# Side-chain substitutions in a minibinder against an Enterobacteriaceae acetyltransferase

Target acetyltransferase sequence: YWLSGDSGGQSSNYAFIRPGTIISNGVKIGFATEIKNAVIEAEATIGPQCFIADSVVANQAYLGAQVRTSNHRLDEQPVSVRTPEGIIATGCDKLGCYIGQRSRLGVQVIILPGRIISPNTQLGPRVIVERNLPTGTYSLRQELIRTGD

Starting minibinder sequence, 92 residues: WRRELRELIRFLKGLIRTMQDIVAPIEAKMSEMGLAAYMLALQQAPKVNKDAKDALKRGEFTKKDRKRIRRGLKQLGKLVSKLMEGVEKALQ

Predicted structure:
């Protein structure tokens, strides 16, 4: 079961774009990515094997391979969006995230439900977004320990 | 009722475009609350639009359909108001 992106965009013929998704011009969507109930704004690039659900991917954002949005809380409570200015109760069981304009997400980034990634933000590989992220560069520290020769 | 739903669908499509046109140039100035309202409005409008399209496709507009759409529009109105507050602050 296969769908292509809209006219003027580049996408793999093997991406799964489900009903309710809006895809703007110039969007590129990689192989085996699934997009559901999402708004993908102009010139955004979504890598292969992503799951983008109930989310907004703003203009010119770049998502590396295997970026996954979580759109459902494990405790099954409605998703809320929390901000320093207050909380918006959505009343919705499912809500993904907002990925700001020109933000770049490394491979295998995971975003928990209802999170906001500010524009011009860079995330290194495998970052798990557990809170809203102001504009900035975020990465995980990794230590490789050589135990053999 | 069909005409009313078709007009609503057209209105919601225009609203989505308008919100995007307003936010795109000022996104970097918007607060997290403003972006939250934007994200939620962009999700809510298509949901109401889908409910209207589903009723037209089925050929019937029940009392449950009316309540669902009315509730969805009320929530959308609250989200758009909050978005516009965020837009006003961003333009100060």
């Amino acid at each position: 079961y296969w769908l292509s992106g809209d006219s003027g965009g580049q996408s793999s013929n093997y991406a799964f774009i489900r009903p309710g998704t809006i895809i703007s011009n110039g969007v590129k969507i990689g192989f085996a990515t699934e997009i559901k109930n999402a708004v993908i704004e102009a010139e955004a690039t979504i890598g292969p094997q992503c799951f983008i659900a109930d989310s907004v991917v703003a203009n010119q954002a770049y998502l590396g391979a295997q970026v996954r949005t979580s759109n459902h809380r494990l405790d099954e409570q409605p998703v809320s969006v929390r901000t320093p200015e207050g909380i918006i109760a959505t009343g919705c069981d499912k809500l993904g995230c907002y990925i700001g304009q020109r933000s770049r997400l490394g491979v295998q980034v995971i975003i928990l439900p209802g999170r906001i990634i500010s524009p011009n933000t860079q995330l290194g590989p495998r970052v798990i977004v557990e809170r809203n992220l102001p504009t900035g560069t975020y990465s995980l520290r990794q230590e490789l320990i050589r135990t053999g020769d | 009722w069909r005409r009313e739903l078709r007009e609503l669908i057209r209105f919601l499509k225009g609203l989505i475009r308008t919100m995007q046109d307003i936010v795109a140039p000022i996104e970097a100035k918007m607060s997290e609350m403003g972006l939250a309202a934007y994200m939620l409005a962009l999700q809510q409008a298509p949901k109401v639009n889908k409910d209207a399209k589903d009723a037209l496709k089925r050929g019937e507009f029940t009392k449950k359909d009316r309540k669902r759409i009315r509730r969805g529009l009320k929530q959308l109105g609250k989200l758009v108001s909050k978005l516009m507050e965020g837009v006003e602050k961003a333009l100060q």

The site spans strands and loops of the target. The binder's helix 2 lies across a largely hydrophobic surface that includes target V39, V56, V81, I88, L95 and Y98. Helix 1 and the loop after it reach target I22 and the polar side chains of E41 and Q101. All structures and outcomes here are computed predictions rather than measurements.

Each variant makes one substitution in the parent, meaning the best design so far.

1. Problem: Binder L35, in helix 2, rests against target Y98 and I116. What does L35→W do? Solution: The modelled interface deteriorates sharply, and the parent keeps leucine. The model cannot place this variant on the target with confidence, so there are no new contacts to interpret. A plausible reading is that the rigid indole ring is too large for a space that suits leucine.

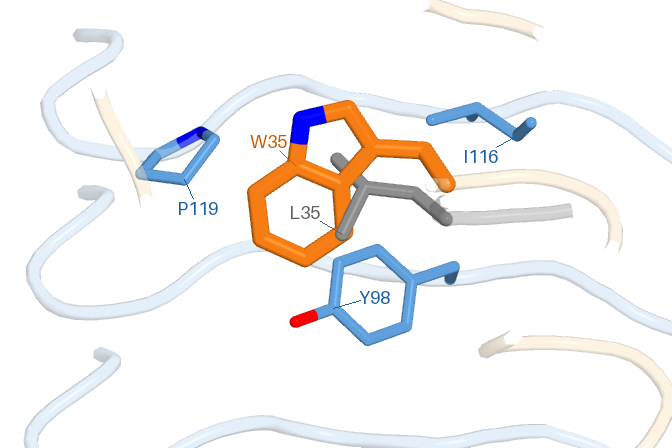
L35→W is shown with target Y98, I116 and P119, with the old side chain in gray, the new one in orange and target residues in blue. Dashes in these pictures mark polar contacts in a single prediction; only those that persist from model to model count as bonds in the text.

2. Problem: In helix 1, binder I16 makes a hydrophobic contact with target I22. How does the polar substitution I16→N fare? Solution: It is predicted to be neutral and is not carried forward. Asparagine only grazes I22, while binder Q43 gains contact with target S55 and V56. Either the isoleucine contact contributes little, or the gains elsewhere offset its loss.

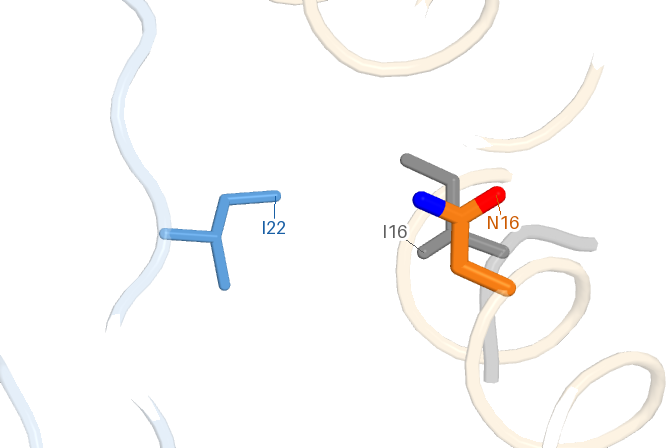
I16→N is shown beside target I22.

3. Problem: Binder P46 sits in helix 2, only just reaching target I22. What follows from P46→A? Solution: The variant is expected to be a stronger binder and becomes the parent. Alanine settles against I22, and binder K50 meets target P19 and G20, although binder I16 and Q43 lose their packing against I22 and D54, respectively. Proline cannot donate a helical backbone hydrogen bond, so alanine probably allows a more regular helix that lies better along the target.

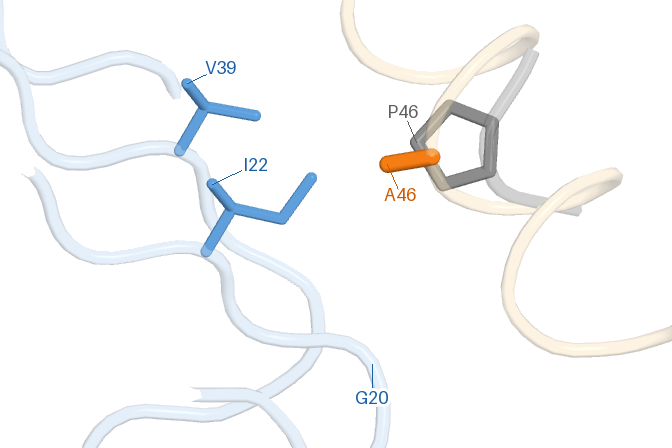
P46→A is shown with target G20, I22 and V39.

4. Problem: Binder A24, in helix 1, hydrogen-bonds to target Q101 through its backbone. Does the larger side chain of A24→L matter? Solution: By the model, the variant is about as likely to bind as the parent, which retains alanine. Leucine preserves the backbone bond and adds contact with target N59. A polar loop residue presumably offers little reward for a hydrophobic partner.

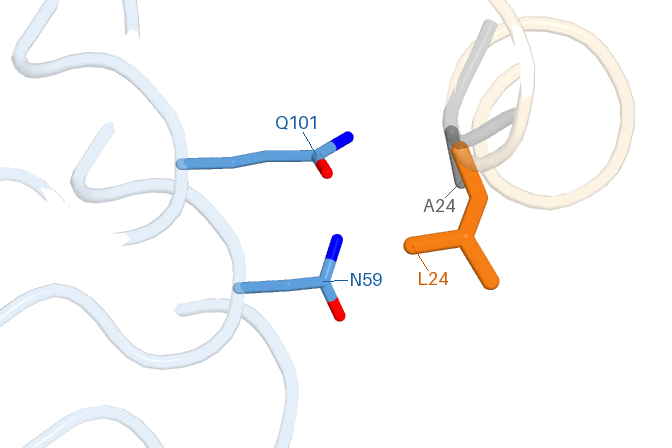
A24→L is shown with target N59 and Q101.

5. Problem: A24→K puts a flexible, positively charged side chain on the same binder position, whose backbone bonds to target Q101. What is the effect? Solution: The modelled interface is essentially no better or worse, and alanine stays. Lysine lies against target N59 with the backbone bond intact. It forms no salt bridge, which may be why the charge makes little difference.

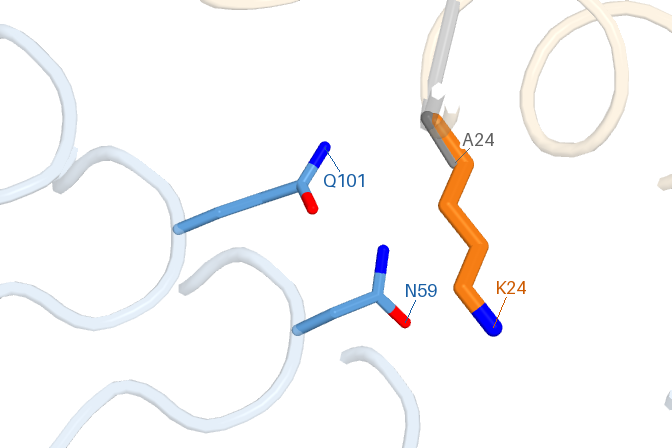
A24→K is shown near target N59 and Q101.

6. Problem: Binder A24 has its backbone bond to target Q101, but its methyl group cannot form hydrogen bonds. What happens when A24→T supplies a hydroxyl? Solution: This substitution is also predicted to be neutral, leaving the parent unchanged. Threonine hydrogen-bonds to target N59 and keeps the link to Q101. All the residues tried here share that link, suggesting that the backbone matters more than the side chain.

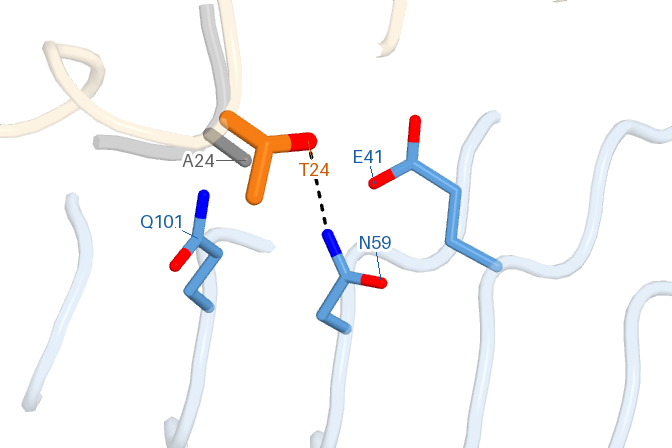
A24→T is shown with target E41, N59 and Q101.

7. Problem: Binder E27, in the loop between helices 1 and 2, hydrogen-bonds to target Y98 and to both the side chain and backbone of Q101. It also lies against G100 and P119. How does E27→Y compare? Solution: The variant is expected to be a much weaker binder and is set aside. Tyrosine bonds to target E41 and N59 instead, and touches A58 and Q101. Hydrogen bonds from binder Q20, A24 and S31 to the target disappear as well. The ring apparently cannot reproduce the carboxylate's network and shifts its neighbours as it finds other partners.

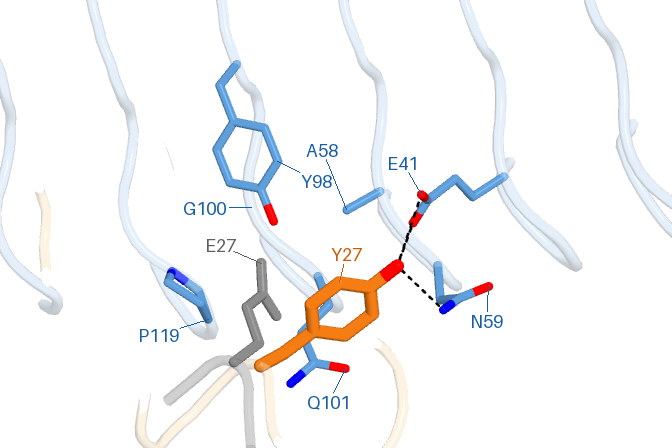
E27→Y is shown among target residues including E41, N59, Y98 and Q101.

8. Problem: Binder K89, in helix 3, makes only glancing contact with target E85. What comes of removing its charge with K89→V? Solution: Predicted binding stays about the same, and the parent keeps lysine. Valine has no consistent contact with the target. The lysine seems to add little in this parent, as is common for charge pairs exposed to water.

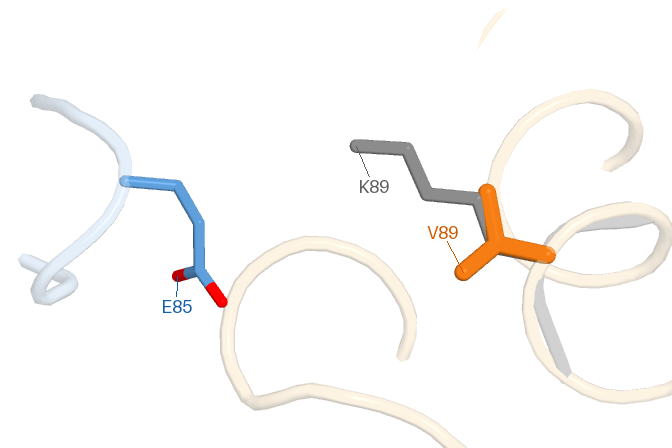
K89→V is shown with target E85.

9. Problem: Histidine is smaller than tyrosine and can donate or accept hydrogen bonds. What does E27→H do where the binder's glutamate bonds to target Y98 and Q101? Solution: It is predicted to be strongly deleterious, so glutamate remains. Histidine bonds to target Y98 and E41 and still touches Q101, but no longer hydrogen-bonds to it. The binder also loses bonds to target E85 and D54. Both replacements at position 27 give up the glutamate's bonds to Q101, pointing to these as a likely anchor.

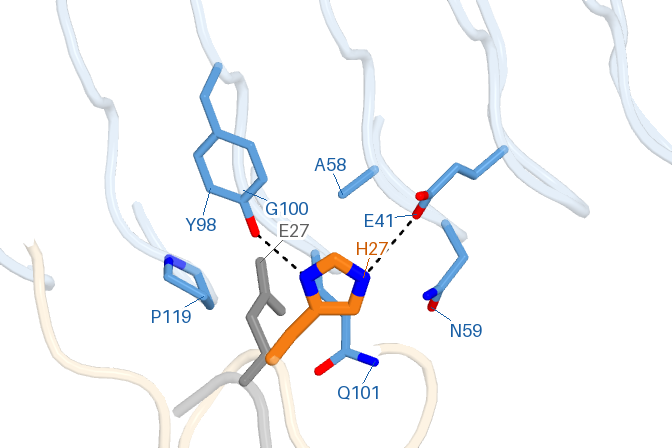
E27→H is shown among target residues including E41, Y98, Q101 and P119.

10. Problem: At the start of helix 2, binder E32 lies against target T83, P84 and N132, with a hydrogen bond to N132. What does the charge reversal E32→R bring? Solution: The variant is less likely to bind, by the model, and is dropped. Arginine touches the same residues without the hydrogen bond. Next door, binder S31 and M33 lose their bonds to target E85, and M33 leaves G86. The long, positive side chain may unsettle how these neighbours meet the target loop.

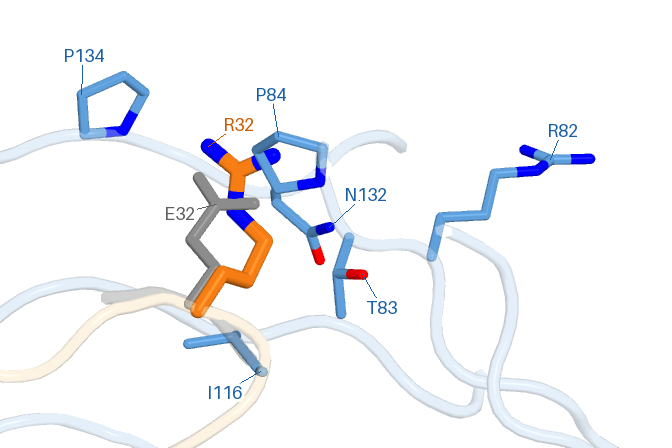
E32→R is shown with target residues including T83, P84 and N132.

11. Problem: E32→H places a compact ring at that binder position, where glutamate meets target T83, P84 and N132. How does it fare? Solution: The modelled interface holds roughly steady, and the parent stands. Histidine keeps those neighbours, adds target I116 and P134, and hydrogen-bonds to S118 in place of N132. These gains may balance the loss of binder M33's backbone bond to target E85 and of binder L40's contact with I88.

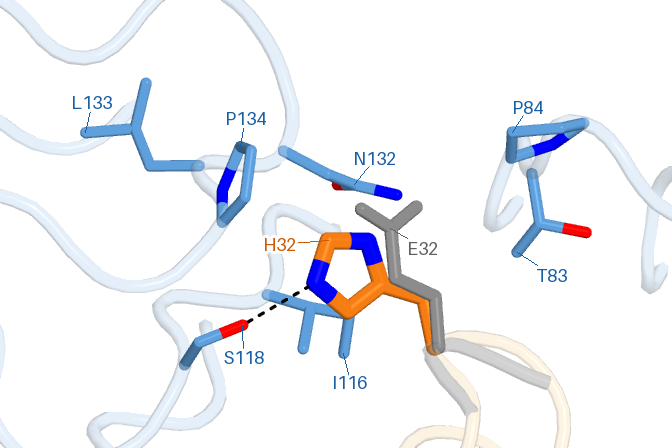
E32→H is shown with target residues including T83, I116, S118, N132 and P134.

12. Problem: Binder K13, in helix 1, leans on target W2. What is the result of K13→Y? Solution: The modelled interface improves, and this variant becomes the parent, carrying A46 with it. Tyrosine lies against target I22 rather than W2. Its broad ring probably covers that hydrophobic strand residue in a way the flexible, charged lysine does not.

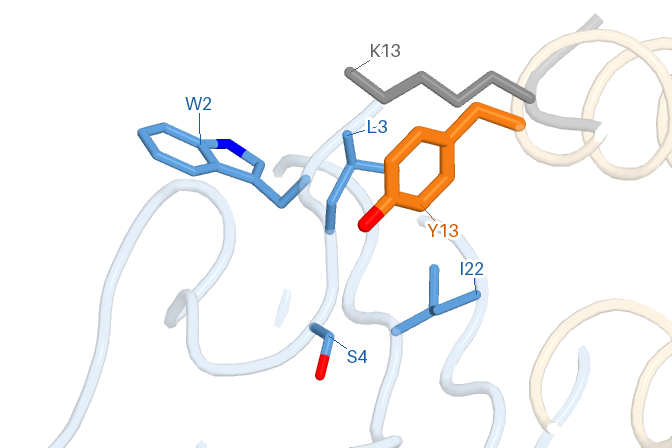
K13→Y is shown with target W2, L3, S4 and I22.

13. Problem: Binder L42, in helix 2, sits against target V39 and V56. Alanine is smaller but also favors helices, so what does L42→A do? Solution: The variant is expected to be a weaker binder, and leucine is retained. Alanine scarcely reaches either valine, and binder Q20 loses its hydrogen bond to target E41. The shorter side chain likely leaves this hydrophobic patch poorly filled.

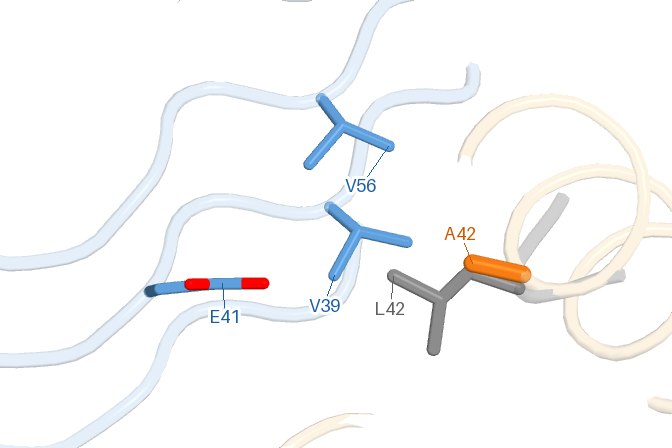
L42→A is shown with target V39, E41 and V56.

14. Problem: Binder A36, also in helix 2, touches target V81. How does the model respond to A36→E? Solution: Binding becomes far less likely, by the model, so alanine stays. Glutamate contacts target V81, I88 and I116, while binder S31 loses its bond to E85 and binder M33 its contact with G86. The glutamate's partners are all hydrophobic, so the probable cost is burying a larger, charged group with nothing to replace its bonds to water.

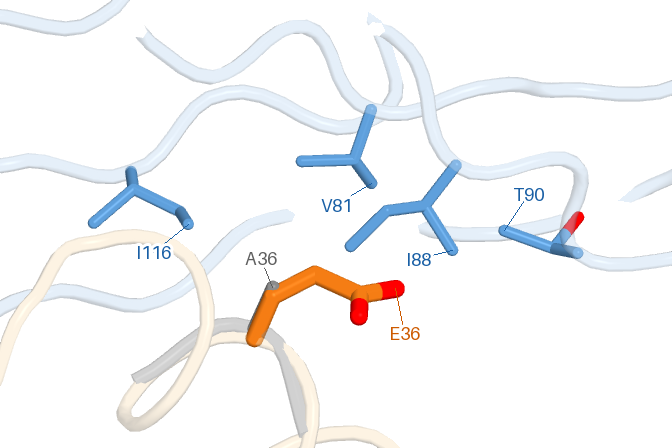
A36→E is shown with target V81, I88, T90 and I116.

15. Problem: In the current parent, binder Q43 in helix 2 hydrogen-bonds to the backbone of target D54 and lies against D54 and S55. What happens with the nonpolar Q43→L? Solution: The substitution is predicted to be beneficial and joins Y13 and A46 in the parent. Leucine gives up the hydrogen bond, keeps both neighbours and adds target V56. It probably extends the hydrophobic cluster that binder M39 and L42 form around that valine, outweighing the lost bond.

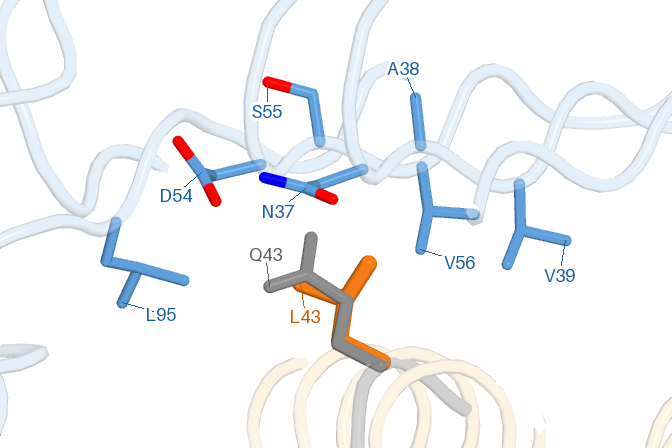
Q43→L is shown with target residues including D54, S55 and V56.

16. Problem: Binder E32 still contacts target T83 and P84 and hydrogen-bonds to N132. What does E32→Y change? Solution: The variant is expected to bind about as well as the parent and is not adopted. Tyrosine keeps those neighbours and adds target I116, but lacks the hydrogen bond. Together with histidine, it suggests that ring packing can stand in for the glutamate's interactions, a compensation that arginine does not find.

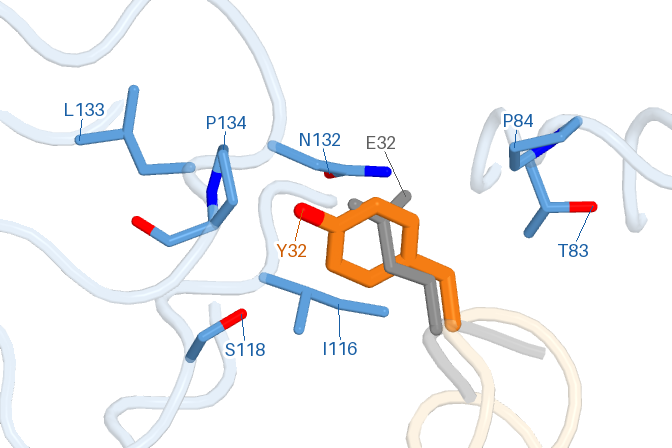
E32→Y is shown with target residues including T83, P84, I116 and N132.

The best design overall combines K13→Y, Q43→L and P46→A. Its interface is modelled with confidence, and it is expected to be a much stronger binder than the starting design.

Final sequence: WRRELRELIRFLYGLIRTMQDIVAPIEAKMSEMGLAAYMLALLQAAKVNKDAKDALKRGEFTKKDRKRIRRGLKQLGKLVSKLMEGVEKALQ

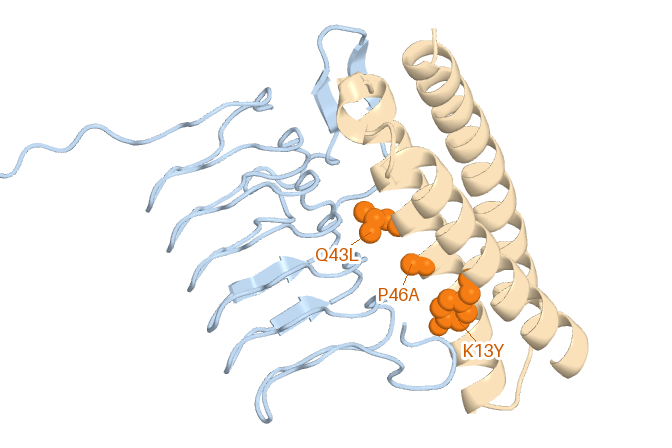
The whole final complex is shown with the target in pale blue, the binder in pale orange and the side chains that differ from the start as orange spheres.

Against this target, the predictions favor a hydrophobic face along binder helix 2. Leucine suits position 35 against target Y98 and I116, position 42 against V39 and V56, and position 43 beside V56. Binder M33, M39 and L40 complete that face, though no variant tests them. Alanine suits position 36 against target V81 and position 46 against I22, which also takes an aromatic ring from binder position 13.

Among polar contacts, the predictions favor glutamate at binder position 27, bonded to target Y98 and Q101. Binder Q20 and Y38, both untested, add hydrogen bonds to target E41. Binder positions 16, 24 and 89 tolerate the substitutions tried, and position 32 accepts glutamate, histidine or tyrosine. In the binder, the predictions argue most strongly against tryptophan at 35, tyrosine or histidine at 27 and glutamate at 36, and they also disfavor arginine at 32, alanine at 42 and proline at 46.